The target is methionine import ATP-binding protein MetN 2 from Campylobacter.

Target sequence: MLEVKNVDKFYDFKEHINKKTEKIQVLYDINFSLENGDNLAILGVSGSGKSTLANLLSAVEKPTNGEILLNGESRNLNKKISLIMQTQKLCLNPTLRIKTSINLLKKYLHLKFSDNDVKNLFETLNLNQKILQKFPHEISGGEASRIGILKALLIKPDILICDEITAGLDEENKNSVLNVLKKLKQSIIFITHDLEAAKEISKNVLILEKGKRVFFGKFSKLQNSEILDKFSQD

Starting binder sequence: MDEKLKKKVEKAAKKRGYSPDQSEAFYLDFGLEFLEDDPSLLSSFLINGGSRKEFYRLMSQNSDFFLEKLD

A model of the two together, with the target as the first chain:
């Protein structure tokens, strides 16, 4: 079980003239939990703190106050929770074939997966094996997002955080990504402002507004709620 | 993004013989060097492409750490 307890996050804001520093709070007393095998949608508009929360969960950053525990432990979150960033096609190093990017992951993280493990994940993610020999400019945005999922899965995490990974994709590529996410055994934390995509991935939702939790629970508890109006556009 | 830090990174790239058009190779090598002792940042870097974009994202969130390593 993932537990987020009394989490605050501050950033320093520095003056352009002197070393005058002030703290700006981005997350305010965030509390929620996620049971093993369950999914969670995180909804929020730009500036709500969603990406900051993703960074804390994946241990890219540390909370200022509070704690994040997976099965009672705060250690090794980086091995158990993987973060997949939006716009994967633009994140991929353009000088590397997809196979090279995967091999670097294996080498530098000391992973013990085989070529057959990679082949099986390609099949699970509905990806053509020929992509291994391609550069990022030769694949679609939806294929790039599924490659990001593949690399994260090779680490064998308990939780995948997908931070706006369907943003900017056309309907066909978006559906390809959503369909493969629904088949995964891992718990999915799906961060988006797309209400329909969020409902497709998860029964549970956390709604962030200006760094605060304004709702946590099931989507079914929000039927006919005005709280969702800002996310139901288009 | 801190323009001072960006200029320091670009200067380090030229000093290592990278051209502006080949800066992605520099960011891969530099990212691997800078992040080798931080498993959380290294994992994020490699999952998300090992690219200039991911290097700058991590740098913007950890600017004091990166500034010290560039000096």
């Amino acid at each position: 079980m993932l537990e987020v307890k009394n989490v605050d996050k501050f950033y320093d804001f520095k003056e352009h003239i002197n070393k005058k520093t002030e703290k700006i709070q981005v997350l305010y007393d965030i509390n929620f939990s996620l049971e093993n095998g369950d999914n969670l949608a995180i909804l929020g508009v730009s500036g709500s703190g969603k990406s900051t929360l993703a960074n804390l969960l994946s241990a890219v950053e540390k909370p200022t106050n509070g704690e994040i525990l997976l099965n009672g432990e705060s250690r090794n979150l980086n091995k158990k929770i993987s973060l997949i960033m939006q716009t994967q096609k633009l994140c991929l190093n353009p000088t590397l074939r997809i196979k090279t990017s995967i091999n670097l992951l294996k080498k530098y993280l000391h992973l013990k997966f085989s070529d057959n493990d990679v082949k099986n994940l390609f099949e699970t993610l509905n990806l053509n094996q020929k992509i291994l020999q391609k550069f990022p400019h030769e694949i679609s945005g939806g294929e790039a997002s599924r490659i990001g999922i593949l690399k994260a899965l090779l680490i064998k995490p308990d939780i995948l955080i997908c931070d706006e990974i369907t943003a900017g994709l056309d309907e066909e590529n978006k559906n390809s990504v959503l369909n493969v996410l629904k088949k995964l055994k891992q718990s999915i934390i799906f961060i988006t402002h797309d209400l329909e995509a969020a409902k497709e991935i998860s029964k549970n939702v956390l709604i962030l507004e200006k760094g605060k939790r304004v709702f946590f629970g099931k989507f079914s508890k929000l039927q006919n709620s005005e709280i969702l109006d800002k996310f139901s556009q288009d | 993004m801190d323009e001072k830090l960006k200029k320091k990174v670009e200067k380090a790239a030229k000093k290592r013989g990278y051209s502006p058009d080949q800066s992605e190779a520099f960011y891969l090598d530099f990212g691997l060097e800078f992040l080798e002792d931080d498993p959380s940042l290294l994992s994020s870097f490699l999952i998300n492409g090992g690219s200039r974009k991911e290097f700058y994202r991590l740098m913007s969130q950890n600017s004091d750490f990166f500034l010290e390593k560039l000096d």

All structures and binding effects described here are computed, and none is measured.

## Mutant 1: position 43

The edit is S to Y at position 43, in helix 3 of the binder, where the serine rests against target L109. It is predicted to make the binder bind much worse. The mutant cannot be placed reliably on the target, so its contacts are unknown. A site that suits serine may lack room for an aromatic ring. The starting design is kept.

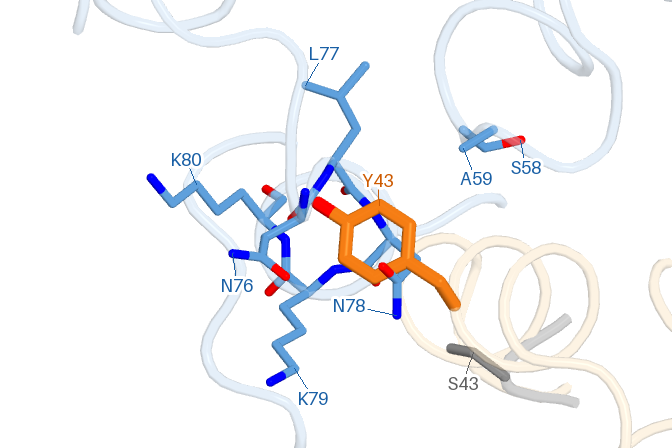
S to Y at position 43, overlaid on the earlier pose near target A59, N78 and K79, with the old side chain gray, the new one orange and target residues blue. Each close-up shows one of several predicted models, with close polar atoms joined by dashes; some don't hold up in repeat predictions, and the text doesn't count them.

## Mutant 2: position 49

The edit is G to D at position 49, in the binder loop after helix 3. The glycine forms a backbone-to-backbone hydrogen bond with target N93. Introduced into the best design so far, the edit produces a predicted loss in binding, and no dependable pose emerges. Such a close backbone approach probably relies on glycine's flexibility and lack of a side chain. G49 stays.

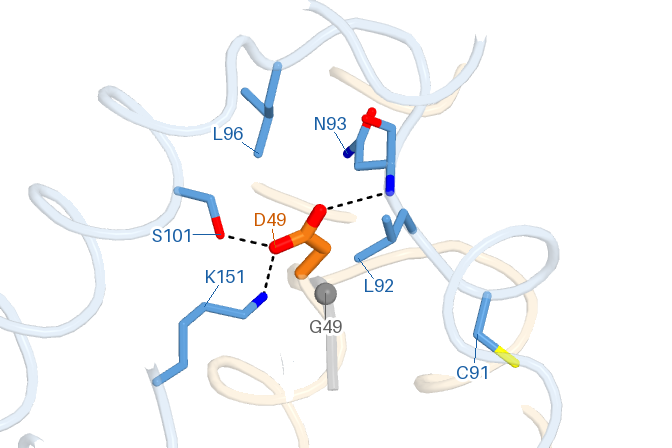
G to D at position 49, with target C91, L92, N93 and K151.

## Mutant 3: position 41

The edit is L to E at position 41, in binder helix 3, where the leucine lies against target V60. Predicted binding goes down. The glutamate only grazes V60, and a carboxylate is probably a poor partner for this nonpolar side chain. Binder N48, E54 and Q61 pick up interactions with target I84, M85 and E61, respectively, but binder G49 and S51 lose theirs with target N93, and binder S40 no longer nestles against target A59. The edit is dropped.

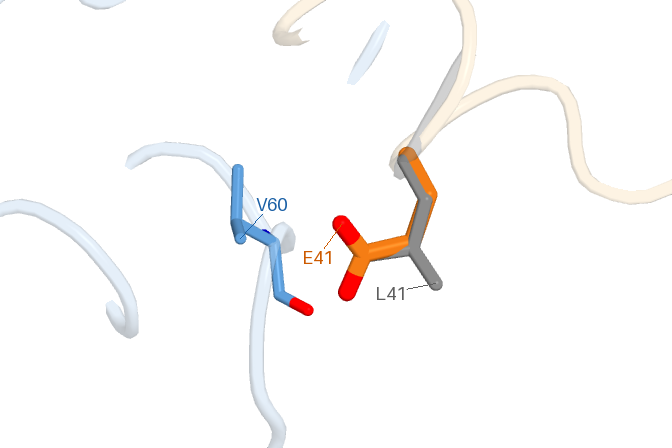
L to E at position 41, beside target V60.

## Mutant 4: positions 42, 43 and 49

The edits are L to M at position 42, S to L at position 43 and G to M at position 49. Binder L42 and S43 both touch target L109, and binder G49 hydrogen-bonds to target N93. Predicted binding deteriorates sharply versus the best design so far, and the complex has no trustworthy arrangement. No single edit can be blamed, although added bulk at 43 and 49 would fit mutants 1 and 2. None is kept.

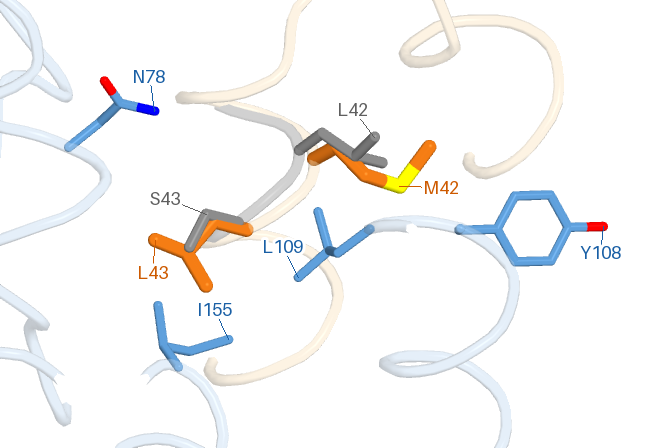
S to L at position 43 and L to M at position 42, with target N78, Y108, L109 and I155.

## Mutant 5: position 48

The edit is N to Q at position 48, at the end of binder helix 3. The asparagine hydrogen-bonds to target Q88 and to the backbone of target L83 and M85, and also lies against M85. This mutant is predicted to bind less avidly than the best design so far. Glutamine keeps these interactions, but binder E24 loses its hydrogen bond to target N93, and binder I47 and K53 part from target A152 and C91. The extra methylene may displace the binder as the amide reaches the same partners. N48 stays.

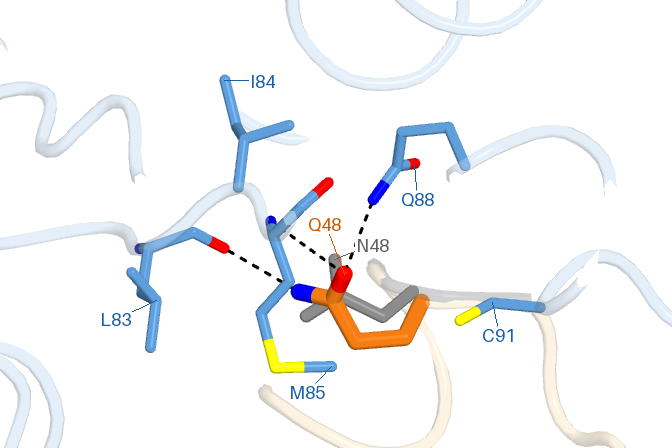
N to Q at position 48, with target L83, M85 and Q88.

## Mutant 6: position 46

The edit is L to E at position 46, in binder helix 3. The leucine sits against target L105 and L109, and its backbone hydrogen-bonds to target K151. The edit makes predicted binding far worse and leaves the binder without a credible pose. Burying a charge against these leucines is likely to be costly. L46 stays.

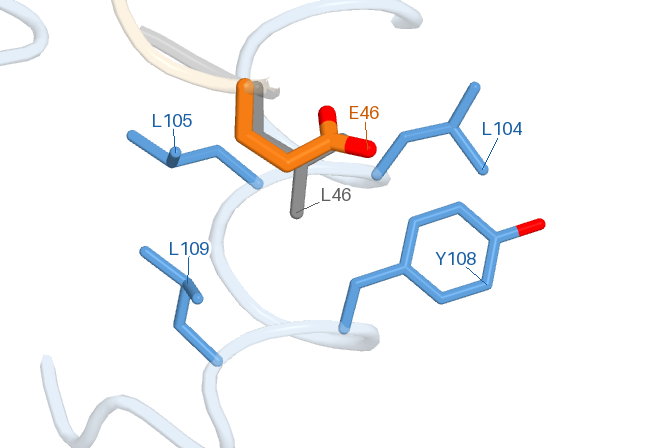
L to E at position 46, with target L104, L105, Y108 and L109.

## Mutant 7: position 48

The edit is N to I at position 48, replacing the binder's hydrogen-bonding partner for target L83, M85 and Q88. In the best design so far, it produces a large predicted loss in binding, with no reliable placement on the target. Isoleucine's side chain cannot form hydrogen bonds. Together with mutant 5, this suggests that the site needs both an amide and asparagine's short reach. The edit is dropped.

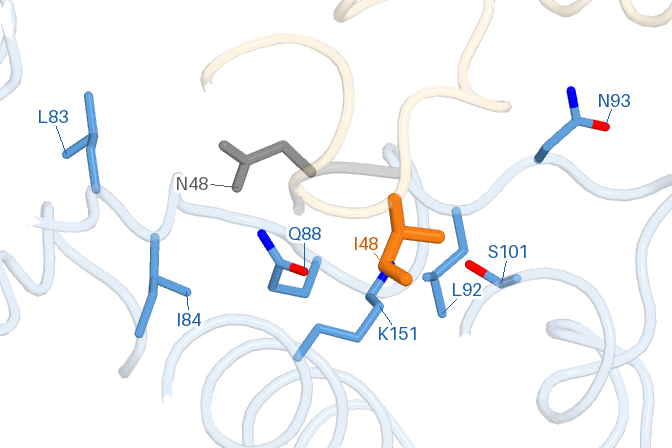
N to I at position 48, overlaid on the earlier pose near target L83, I84 and Q88.

## Mutant 8: positions 2, 32 and 57

The edits are D to E at position 2, L to R at position 32 and R to T at position 57. Binder D2 has no lasting target contact, and binder L32, in helix 2, leans on target Y108. Binder R57, in helix 4, hydrogen-bonds to target N55 and lies along M85. Predicted binding goes down steeply, and the pose is uncertain. The new charge at 32 or the shorter side chain at 57 could be responsible, but their effects are not separated. All three edits are dropped.

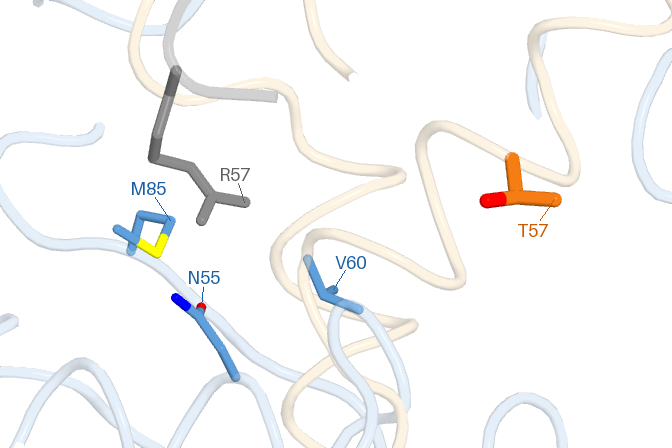
R to T at position 57, overlaid on the earlier pose near target N55, V60 and M85.

## Mutant 9: position 64

The edit is D to S at position 64, in binder helix 5, where the aspartate makes no persistent contact with the target. Predicted binding improves over the best design so far. The serine does not engage the target either, so the contacts do not explain the gain. This mutant becomes the best design so far.

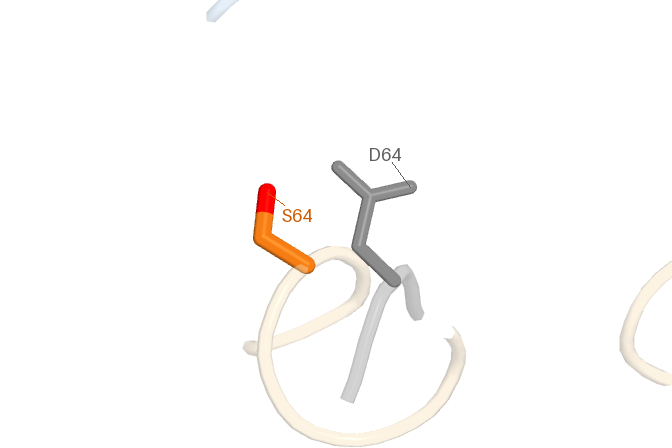
D to S at position 64, with no target residue near enough to draw.

## Mutant 10: position 58

The edit is L to Y at position 58, in binder helix 4, where the leucine just brushes target V60. The mutant is expected to bind less avidly than the best design so far. Tyrosine finds no stable partner on the target. Binder E24 and G49 lose their hydrogen bonds to target N93, and binder L28 leaves target L96. These scattered losses suggest that the larger ring shifts how the binder sits. L58 stays.

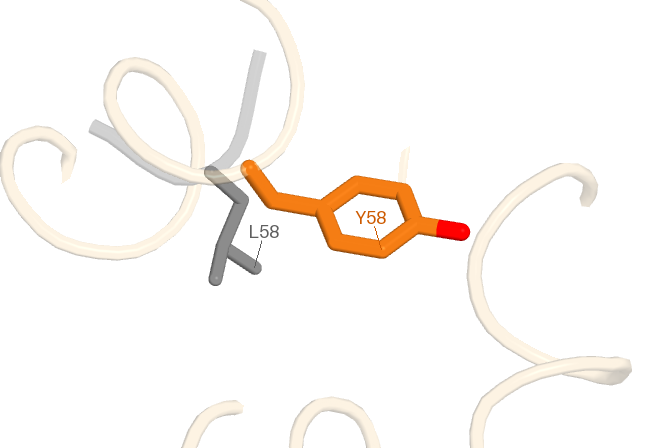
L to Y at position 58, with the old binder overlaid on the new pose and no target residue near enough to draw.

## Mutant 11: position 4

The edit is K to G at position 4, in binder helix 1, where the lysine has no regular target partner. The mutant is predicted to bind essentially no differently. Glycine also has no partner, which probably accounts for the tolerance. Elsewhere, binder N62 gains a hydrogen bond to the backbone of target V60, and binder S51 slips off target N93. The edit is not carried forward.

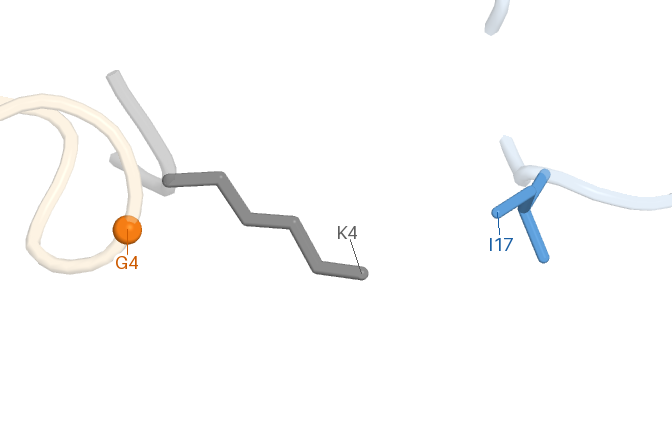
K to G at position 4, with target I17.

## Mutant 12: positions 40, 41 and 46

The edits, all in binder helix 3, are S to F at position 40, L to M at position 41 and L to Y at position 46. Binder S40 touches target A59 and hydrogen-bonds to its backbone, L41 meets target V60, and L46 meets target L105, L109 and K151. Together the edits produce a large predicted loss in binding, and no convincing pose is found. The new rings may crowd this closely fitted helix, and phenylalanine lacks serine's hydroxyl, but the individual effects are unknown. None is kept.

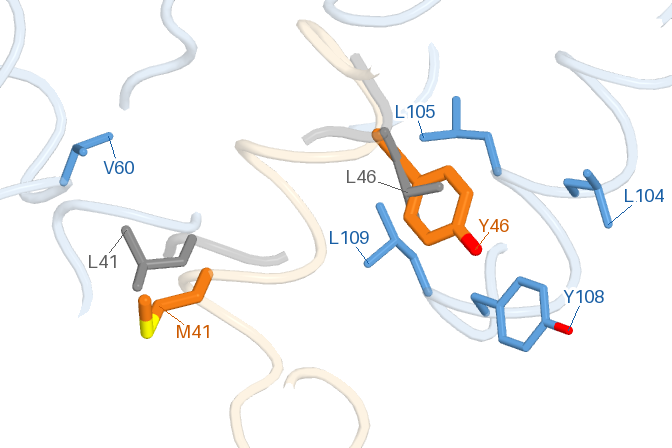
L to Y at position 46 and L to M at position 41, with target V60, L105, Y108 and L109.

## Mutant 13: position 54

The edit is E to V at position 54, in binder helix 4, where the glutamate only skims target M85. Predicted binding goes up. Valine settles against target M85 and C91, whose sulfur-containing side chains probably prefer a compact nonpolar neighbor to a carboxylate. Binder S40, L46 and K53 gain contacts with target N78, Y108 and L90, respectively, while the hydrogen bonds from binder L46 to target K151 and from binder R57 to target N55 are lost. V54 joins S64 in the best design so far.

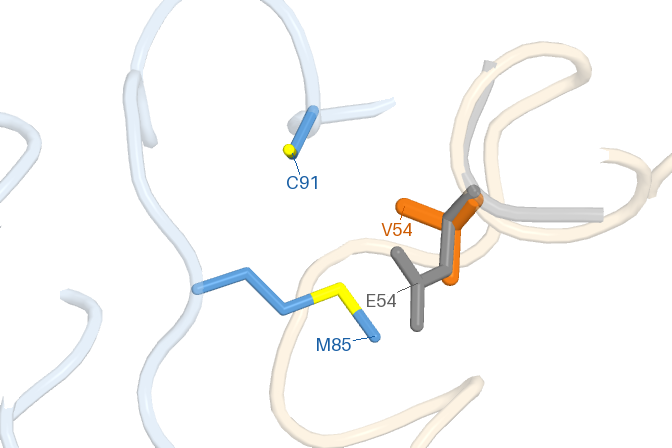
E to V at position 54, with target M85 and C91.

## Mutant 14: positions 25, 34 and 61

The edits are A to I at position 25, F to V at position 34 and Q to K at position 61. Binder A25 and F34, in helix 2, have no consistent target contact. Binder Q61, in helix 4, hydrogen-bonds to target N55 and touches target E61. Predicted binding improves over the best design so far.

Binder I25 now reaches target T95, while V34 stays out of contact. Binder K61 gives up the N55 bond and lies against target Y11 and E61, where its long, positive side chain may suit the aromatic ring and the nearby acid. Binder S51 also comes to rest on target C91, and binder S40 leaves target N78. The gain cannot be assigned to one edit, and all three are carried forward.

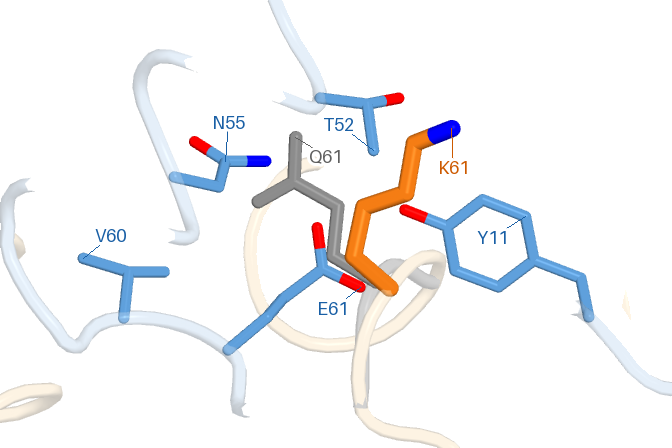
Q to K at position 61, with target Y11, N55 and E61.

## Mutant 15: positions 30, 56 and 64

The edits are F to L at position 30, Y to F at position 56 and S back to D at position 64. None of the old residues holds a contact with the target. The mutant is predicted to bind about as well as the best design so far. The new residues also stay off the target. The gain from S64 may depend on context, or the other edits may offset its removal. These edits are not adopted.

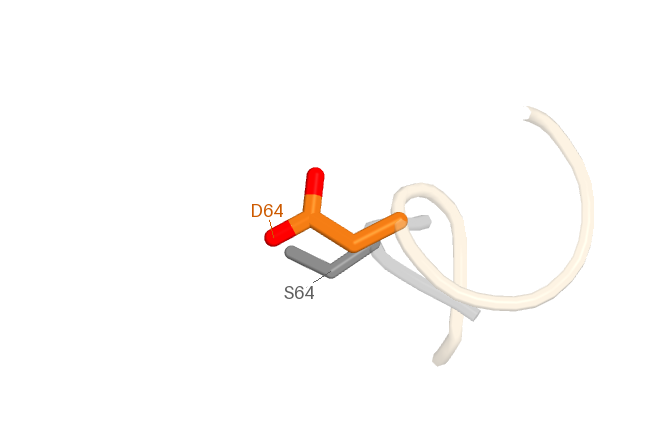
S to D at position 64, with no target residue near enough to draw.

## Mutant 16: position 25

The edit is I back to A at position 25, where the binder's isoleucine rests on target T95. It leaves predicted binding about the same. Alanine makes only glancing contact with T95, so the fuller contact seems to add little. The gain in mutant 14 therefore more likely comes from K61, V34 or both. I25 is retained.

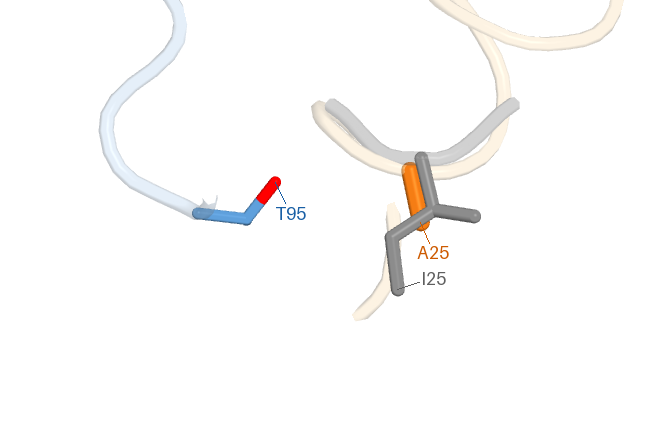
I to A at position 25, beside target T95.

## Mutant 17: position 32

The edit is L to I at position 32, where the binder's leucine lies against target Y108. In the best design so far, it produces no net change in predicted binding. Isoleucine keeps the Y108 contact, probably because it has similar size and nonpolar character, although binder I25 and S51 lose their close fit with target T95 and C91. L32 stays.

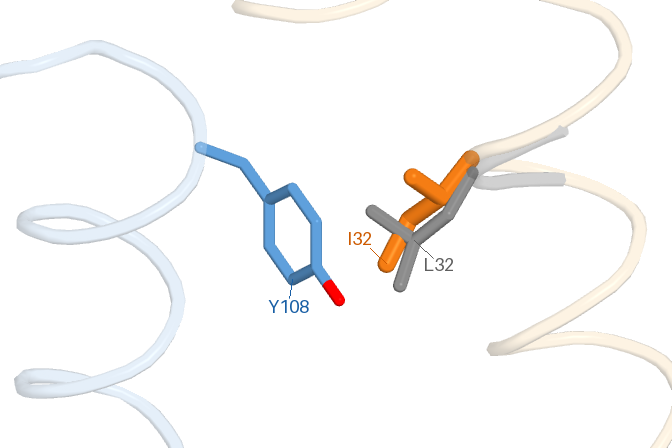
L to I at position 32, beside target Y108.

## The final design

The overall best is mutant 14, which carries I25, V34, V54, K61 and S64. It is predicted to bind far better than the starting design, with a confidently modelled interface.

Final binder sequence: MDEKLKKKVEKAAKKRGYSPDQSEIFYLDFGLEVLEDDPSLLSSFLINGGSRKVFYRLMSKNSSFFLEKLD

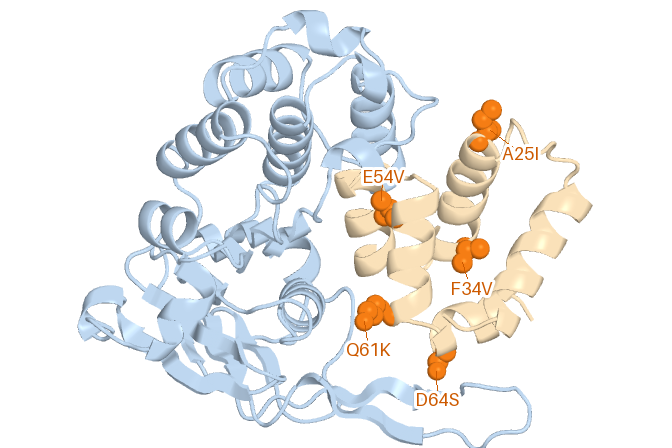
The whole final complex, with the target pale blue, the binder pale orange and the side chains that differ from the start as orange spheres.

## What the target wants

The predictions favor preserving binder helix 3 and the loop after it. Binder N48 supplies a short amide to target Q88 and the backbone of L83 and M85, and glycines at 49 and 50 bring the binder backbone to target N93. Position 43 appears to need a small residue. Aliphatic side chains are favored at binder 41, against target V60, and at 46, against target L105, Y108 and L109. Binder L28 and I47 extend this nonpolar surface, though neither is tested.

On helix 4, the predictions favor a compact nonpolar residue at 54, against target M85 and C91. In the final model, binder R57 forms a salt bridge with target D163 and binder K61 lies against target Y11 and E61, but neither is tested alone. On helix 2, position 32 accepts leucine or isoleucine, and position 25 accepts alanine or isoleucine.

The predictions disfavor acidic side chains at binder 41, 46 and 49, tyrosine at 43 and 58, and a longer or nonpolar replacement for N48.